Q: What is the target, and where does the binder sit on it?

A: It is a phosphohistidine phosphatase from Alphaproteobacteria. The site is mostly helical, with an arginine-rich patch, a hydrophobic stretch and a pair of glutamates. Every structure here is a prediction, and every effect on binding comes from calculation rather than experiment.

Q: Here is the target: MPRLVLFRHAKSAWDDPDLPDIDRPLSRRGRLAAALMGGFLAEEGLRPDLVLLSPALRTRDTWRRAAAAAGFEPPARTRAIPDLYMAEPDTALAILREEGAEAGTVLVQGHEPGTSALLRRLVGGRPEARLARAFEKFPTAAVAALDLPRPWAETGWGEAEFVLFATPKDLV

And here is the starting minibinder, 63 residues long: IEEENLREKQALIDPVSGMSEEELAAFEKNRPGVFKVLKAFVDAYFEAKAAGYTLAEFFDFYL

Co-folded model of the target and the binder:
């Protein structure tokens, strides 16, 4: 059963207004949050076989720090996908269907509002009360896990089981 | 502004530093991966502080 992990990048720094958005770095708080969420991924057994990244600095750095903290060995196969940068849900699903192949667990490191929109559309219905807050807000560095009933190439809307949601605030 | 940044940095350290031995054991049991990361960060801070670094300096080189 395919598992999807949705992971929003950690908090960005906004120090330099002249930087292109794609080059905006993580804040110090964001770097620590990324590491903490890596520890969480490890303790929950949410090890990806494949990681699909938006090419933004903040998404690449979030995953790098989380993976290091998690101690995942061997490292997950990782691909930066240009179209994941600020992707809308239809684009993200098309990429998952194309790239997922035989991976058991795919992690997507992305942005808002696309991440929460993708979550809501994949689930299609009302989540359990304990998970409902993820439909209201998907904070920086938050993680959602979904179980999918069909192979990646056949994944559609409204089919996912929403099983886990955590934020850095939940962990401390 | 500097005071607010320092307070935010201190808040990152405080969750562990104020726990009893029983609370730390429970945290480690319930969140072993998170605990490992947070403990390593806090231990590094207190080592740097003992060496004479400020909190601001520690954040600059550790993170």
């Amino acid at each position: 059963m395919p598992r999807l992990v949705l992971f929003r990048h950690a908090k960005s720094a906004w120090d330099d207004p002249d930087l292109p958005d794609i080059d905006r770095p993580l804040s110090r708080r964001g770097r620590l949050a990324a590491a903490l969420m890596g520890g969480f991924l490890a303790e929950e057994g949410l090890r990806p076989d494949l990681v699909l990244l938006s090419p933004a600095l903040r998404t690449r750095d979030t995953w790098r720090r989380a993976a290091a903290a998690a101690g995942f060995e061997p490292p997950a196969r990782t691909r930066a996908i240009p179209d994941l940068y600020m992707a809308e849900p239809d684009t993200a699903l098309a990429i998952l269907r194309e790239e997922g192949a035989e991976a058991g667990t795919v992690l997507v490191q992305g942005h808002e509002p696309g991440t929460s929109a993708l979550l809501r559309r994949l689930v299609g219905g009302r989540p359990e009360a304990r998970l409902a807050r993820a439909f209201e807000k998907f904070p920086t560095a938050a993680v959602a896990a979904l179980d999918l009933p069909r192979p990646w190439a056949e994944t559609g809307w409204g089919e996912a089981e929403f099983v886990l949601f955590a934020t850095p605030k939940d962990l401390v | 502004i500097e005071e607010e940044n320092l307070r935010e940095k201190q808040a990152l350290i405080d969750p562990v530093s104020g726990m009893s031995e029983e609370e730390l054991a429970a945290f480690e049991k319930n969140r072993p991966g998170v605990f490992k990361v947070l403990k390593a960060f806090v231990d590094a801070y207190f080592e740097a502080k003992a060496a004479g670094y400020t909190l601001a300096e520690f954040f600059d080189f550790y993170l």

The first step swaps two residues in binder helix 1, neither in steady contact with the target. Would you expect N5D with K9I to destabilise the complex?

A: No, the complex is likely stabilised, and greatly. D5 forms a salt bridge with target K11 and rests against R29, while I9 lies against target R28, R29 and L32. Adding an acid and removing a lysine probably suits this positive patch, though the credit can't be divided. Both swaps carry forward.

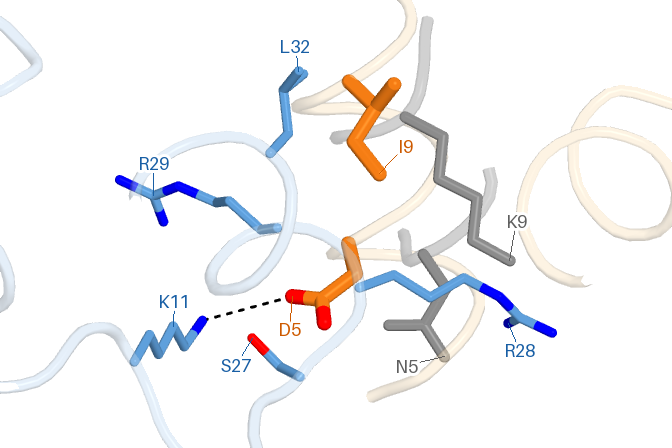
N5D and K9I near target K11, R28, R29 and L32, with old side chains gray, new ones orange and target residues blue. Only one of the repeated predictions is pictured each time, with dashes for its possible hydrogen bonds; a bond that most other predictions lack is treated as absent in the text.

Q: Binder F27, in helix 2, grazes target L171, and binder D60, in helix 4, pairs with target R28 and R31. What would you anticipate from F27W with D60Y?

A: A predicted decline. W27 stays marginal. Y60 leans on target R28 and makes a backbone hydrogen bond to it, but that probably doesn't repay the lost salt bridges.

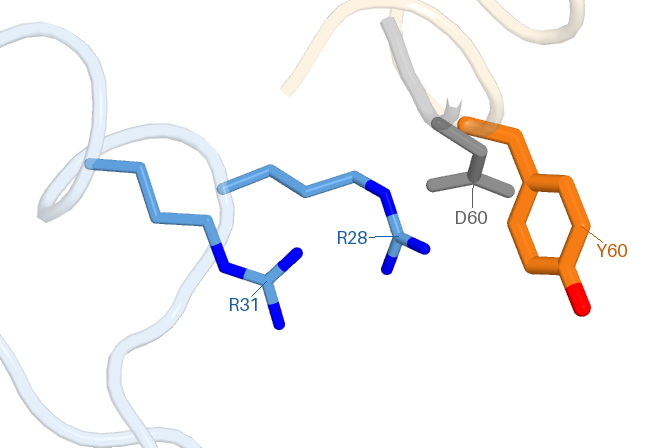
D60Y beside target R28 and R31.

Q: Binder E2 salt-bridges target R28, and binder V37, in helix 3, sits against target A35 and L36. True or false: with E2D and V37E, binding falls below the best design so far.

A: True, it is predicted to bind far less well. The shorter D2 holds no steady contact, and E37 shifts to target A69. A charge facing hydrophobic surface may be costly, as may the missing salt bridge.

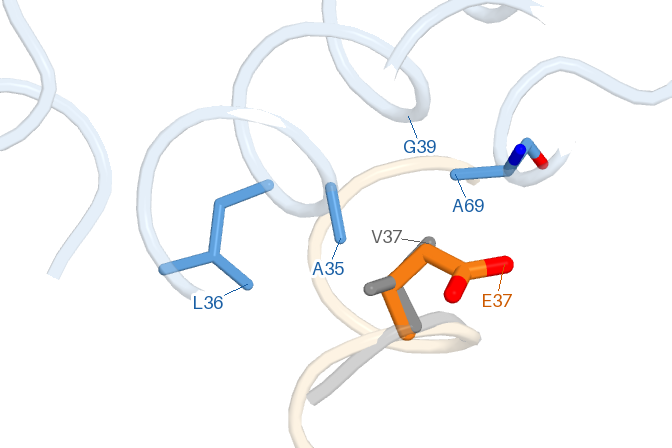
V37E among target A35, L36, G39 and A69.

Q: Binder F41, also in helix 3, covers target L32. What happens if we go with F41V, plus E2Q at the glutamate paired with target R28?

A: Predicted binding gets weaker. V41 hardly reaches target L32, and Q2 only brushes target D15. Binder D5 also loses its salt bridge. Lost bulk and lost charge could both contribute.

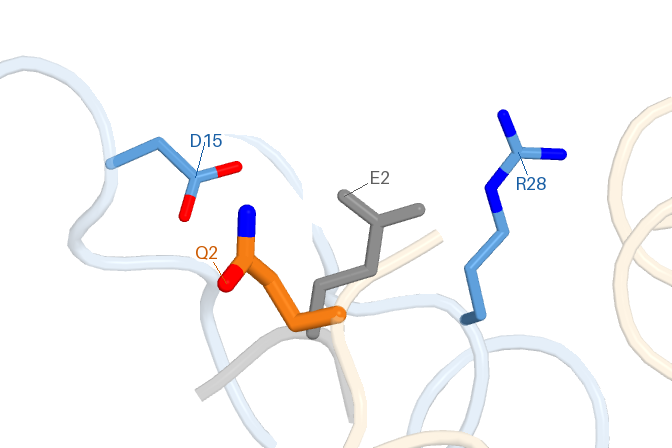
E2Q with target D15 and R28.

Q: Binder F59, in helix 4, lies across target R28, R31 and L32. Would you expect F59R, with E2L removing that same glutamate, to destabilise the complex?

A: Yes, it is likely destabilised. L2 has no lasting contact, R59 keeps only target R28, and binder D5 and D60 each lose a salt bridge. Making the binder more positive probably works against it beside these arginines.

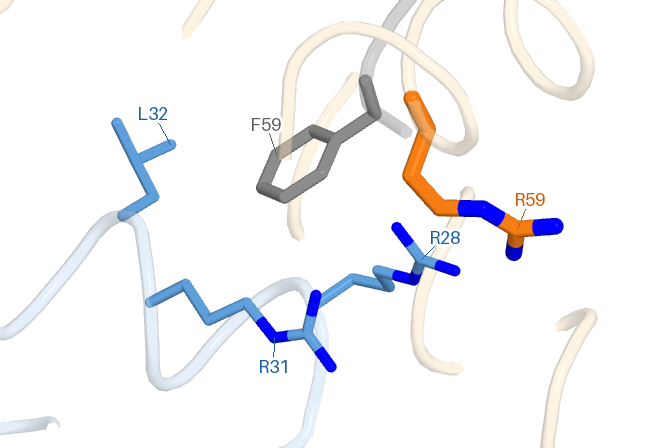
F59R against target R28, R31 and L32.

Q: The binder has its own R31, in a loop, which lies on target F40, E43 and L171 and salt-bridges E43 and E44. What would you anticipate from R31D, with V37S at the valine touching target A35 and L36?

A: A steep predicted decline, with no reliable placement of the binder. Aspartate would plausibly repel the glutamates, and serine offers little hydrophobic surface.

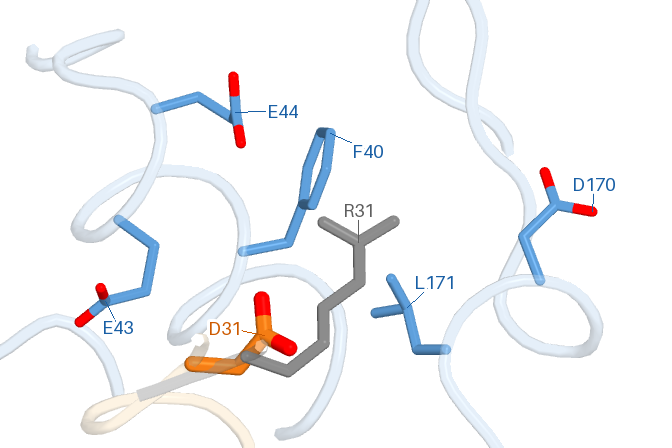
Binder R31D near target F40, E43, E44 and L171.

Q: True or false: with F59D alone, replacing the ring on target R28, R31 and L32, the binder no longer binds as well as the best design so far.

A: False, it is predicted to bind about as well, though the swap isn't kept. D59 forms salt bridges with target R28 and R31, which may offset the lost packing. The position apparently doesn't need a ring.

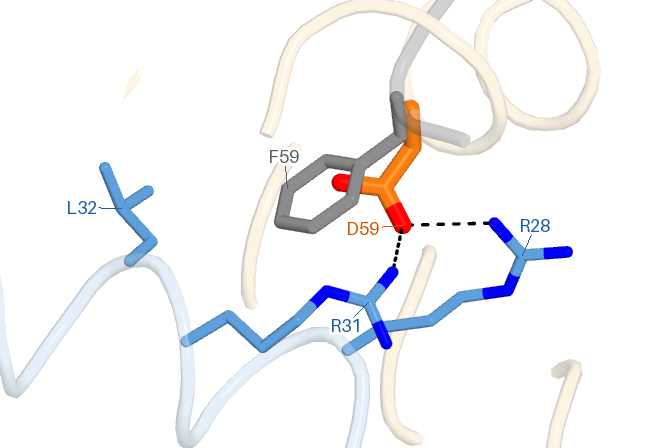
F59D beside target R28, R31 and L32.

Q: In binder helix 3, L38 touches target L36 and F41 touches target L32. What happens with L38F and F41Y?

A: Modelled binding gets much weaker. Both residues keep their partners, so the contacts don't explain it. A bulkier ring or an added hydroxyl may fit poorly against these leucines.

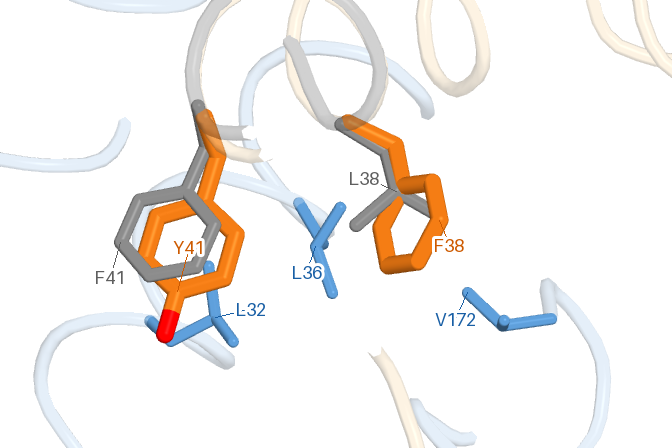
L38F and F41Y with target L32, L36 and V172.

Q: I1, at the binder's tip, only skims target D15. Would you expect I1R to destabilise the complex?

A: No, stability likely stays about the same. R1 just brushes target W14, probably too lightly to matter, and the swap isn't adopted.

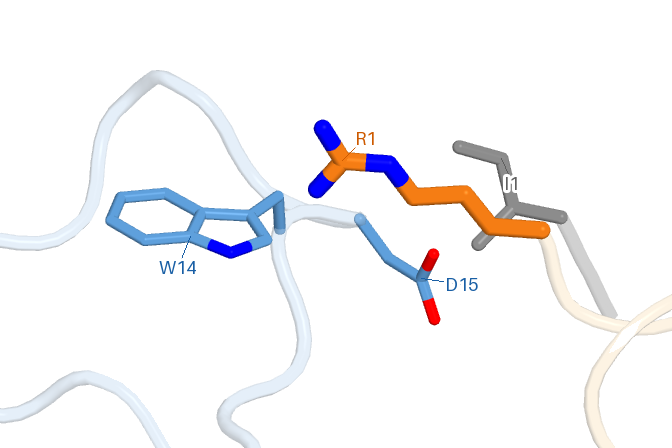
I1R near target W14 and D15.

Q: Binder R31 bridges target E43 and E44, and binder V37 meets target A35 and L36. If you tried R31W with V37L, what would you anticipate?

A: A large predicted decline. No trustworthy bound arrangement emerges. Tryptophan cannot replace the salt bridges and leucine may crowd the valine's space, so either could be responsible.

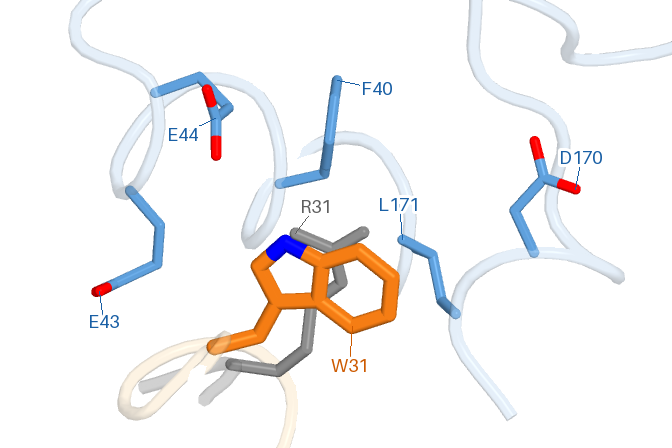
Binder R31W near target F40, E43, E44 and L171.

Q: Binder L12, in helix 1, touches target V172. True or false: L12H, with R31D at the arginine bridging the target's glutamates, leaves binding below the best design so far.

A: True, it is expected to bind far less well, and the binder's position becomes uncertain. Charge repulsion is again a plausible cause, though histidine's share is unknown.

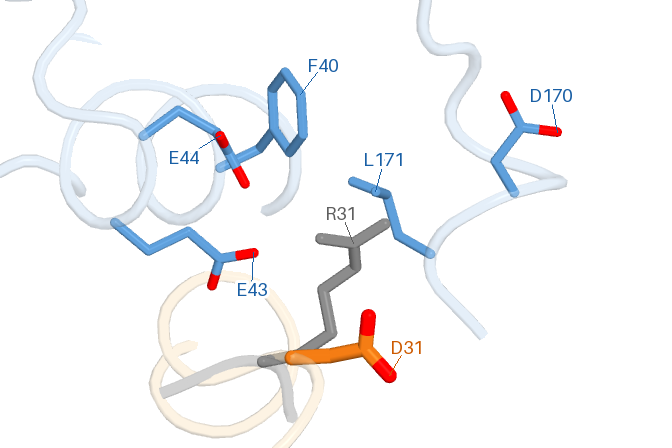
Binder R31D overlaid on the earlier pose, by target F40, E43, E44 and L171.

Q: Binder V34, early in helix 3, nestles against target F40 and L171, and its backbone hydrogen-bonds to target E43. What happens if we go with V34N?

A: Predicted binding gets much weaker, and the binder can't be placed with confidence. This swap comes alone, so the loss belongs to it. A polar amide probably suits that hydrophobic spot badly.

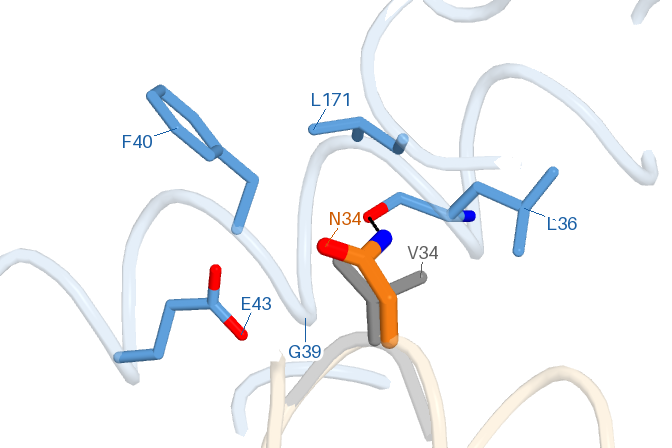
V34N among target L36, F40, E43 and L171.

Q: Binder D5 pairs with target K11 and rests on R29. Would you expect D5L to destabilise the complex?

A: Yes, it is likely destabilised severely. L5 touches target R28, but its salt bridge is gone, and binder E2 and I9 lose hold of that arginine. The aspartate seems to anchor helix 1.

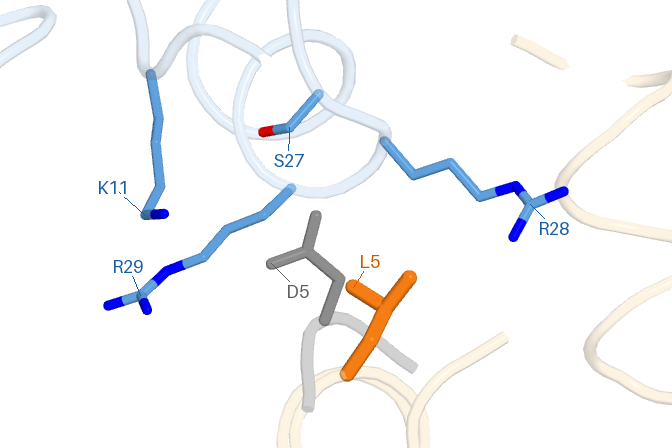
D5L with target K11, S27, R28 and R29.

Q: Binder R31 spans target F40, E43, E44 and L171, while binder L38 meets target L36. What would you anticipate from R31F with L38I?

A: A sharp decline in computed binding. F31 touches only target E43, while I38 stays on target L36. The lost salt bridges are the likelier cause, although the swaps aren't separated.

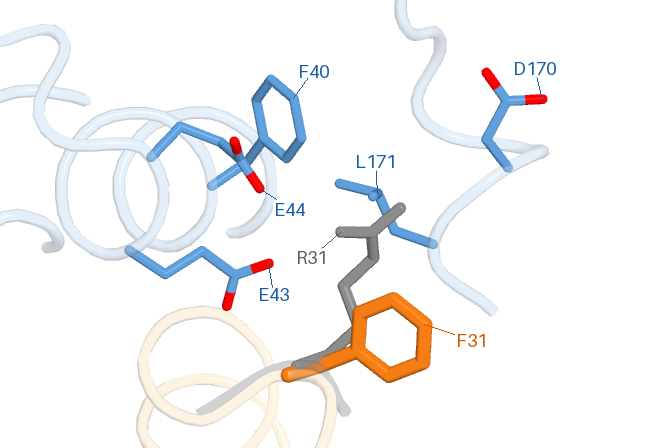
Binder R31F beside target F40, E43, E44 and L171.

Q: True or false: with I1S, at the tip that skims target D15, the binder no longer matches the best design so far.

A: False, it is predicted to bind better, and I1S carries forward. S1 has no steady partner on the target, so the contacts leave this gain unexplained.

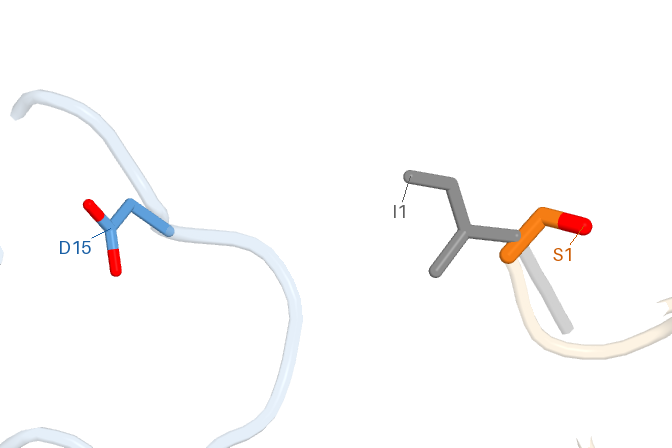
I1S near target D15.

Q: Binder F41 and F59 both touch target L32, and F59 also meets target R28 and R31. What happens with F41V and F59N?

A: Predicted binding gets far weaker. V41 scarcely reaches target L32, N59 keeps only target R28, and binder D60 loses its bridge to target R31. Removing both rings may leave the target's leucine poorly covered.

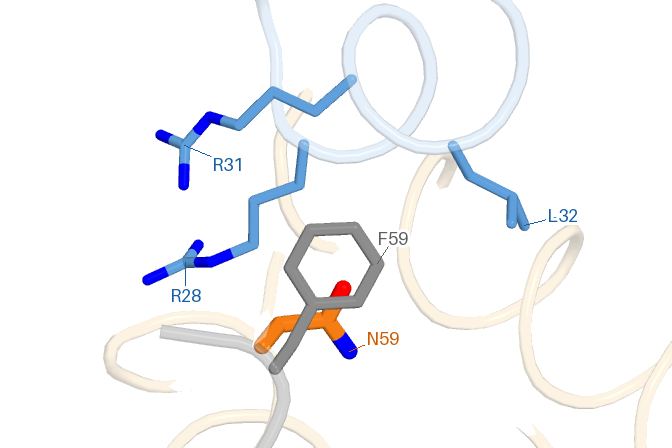
F59N beside target R28, R31 and L32.

Q: Binder P15, in helix 1, has no steady contact. Would you expect P15K, with F59T replacing the ring on target R28, R31 and L32, to destabilise the complex?

A: No, it is likely stabilised, and both swaps are kept. K15 hydrogen-bonds to the backbone of target V172, and T59 to target R28. Binder D5 gains a hydrogen bond to the backbone of target R29. These may outweigh the contacts lost at target R31, but neither swap can claim the gain alone.

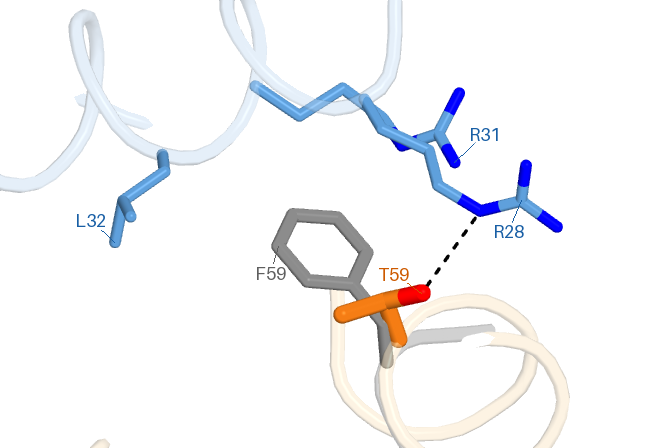
F59T with target R28, R31 and L32.

Q: Binder D5 now salt-bridges target K11 and R29, and hydrogen-bonds to target S27 and the nearby backbone. Binder V37 touches target A35, L36 and A69. What would you anticipate from D5L with V37L?

A: A large predicted decline. L5 merely rests against target K11 and R29, and L37 loses target A35. Losing the aspartate's polar network is probably costly, consistent with D5L alone.

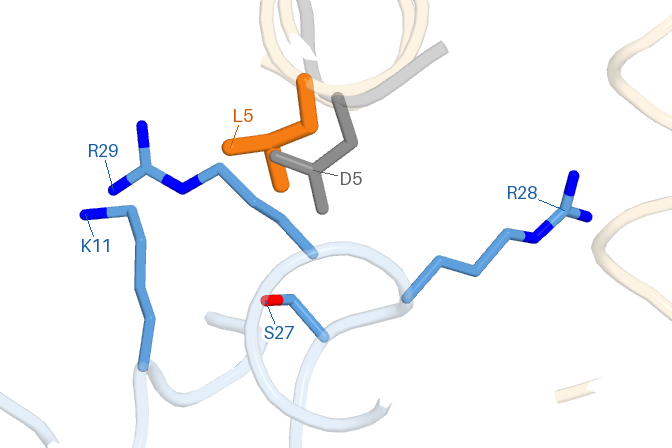
D5L among target K11, S27, R28 and R29.

Q: Binder D5 holds that network, and binder R31 bridges target E43 and E44. True or false: with D5W and R31W, binding falls below the best design so far.

A: True, it is predicted to bind far less well. W5 lies on target R28 and R29, and W31 on target F40 and E43. Bulk apparently cannot stand in for the paired charges.

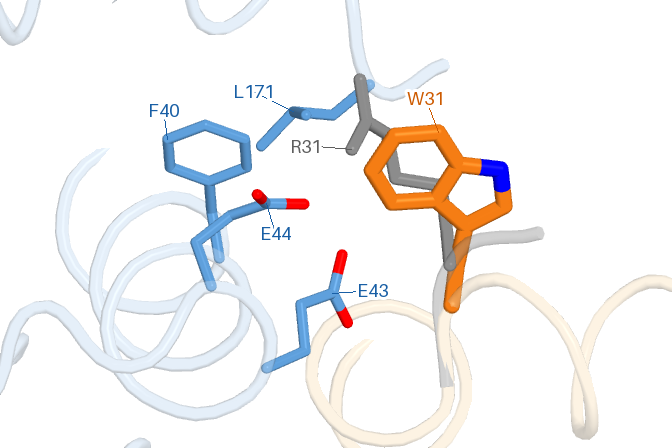
Binder R31W against target F40, E43, E44 and L171.

Q: Which design comes out best overall?

A: The one carrying I1S, N5D, K9I, P15K and F59T. Its interface is modelled with confidence, and its predicted binding is far better than the starting design's: SEEEDLREIQALIDKVSGMSEEELAAFEKNRPGVFKVLKAFVDAYFEAKAAGYTLAEFTDFYL

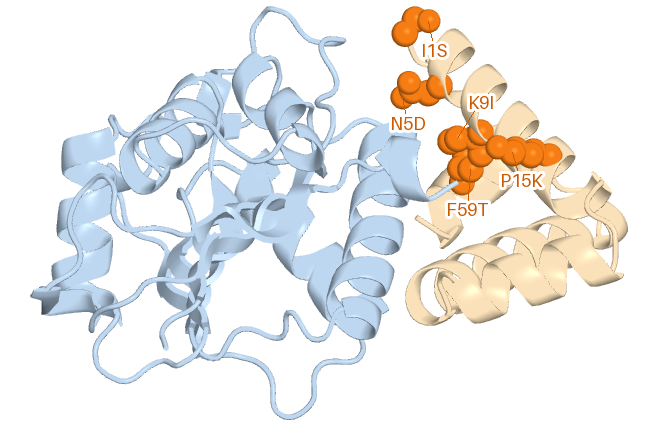
The final complex, with the target pale blue, the binder pale orange and side chains that differ from the start as orange spheres.

Q: What does this target want from a binder?

A: The predictions favor complementary charges on either side of a hydrophobic middle. Binder D5 engages target K11, S27 and R29, supported by binder E2 and D60 on target R28. Across the site, binder R31 pairs with target E43 and E44.

Between them, they favor closely fitting hydrophobic side chains: binder V34 on target F40 and L171, binder V37 and L38 on target L36, and binder I9 and F41 on target L32. The evidence is cleanest for D5 and V34, since the others change only in pairs.

The binder's edges look more tolerant. Serine is favored at position 1, and position 59 accepts aspartate or, alongside K15, threonine. The predictions argue against hydrophobic replacements for binder D5 or R31, polar groups or altered bulk in the middle, and charges that match the target surface they face.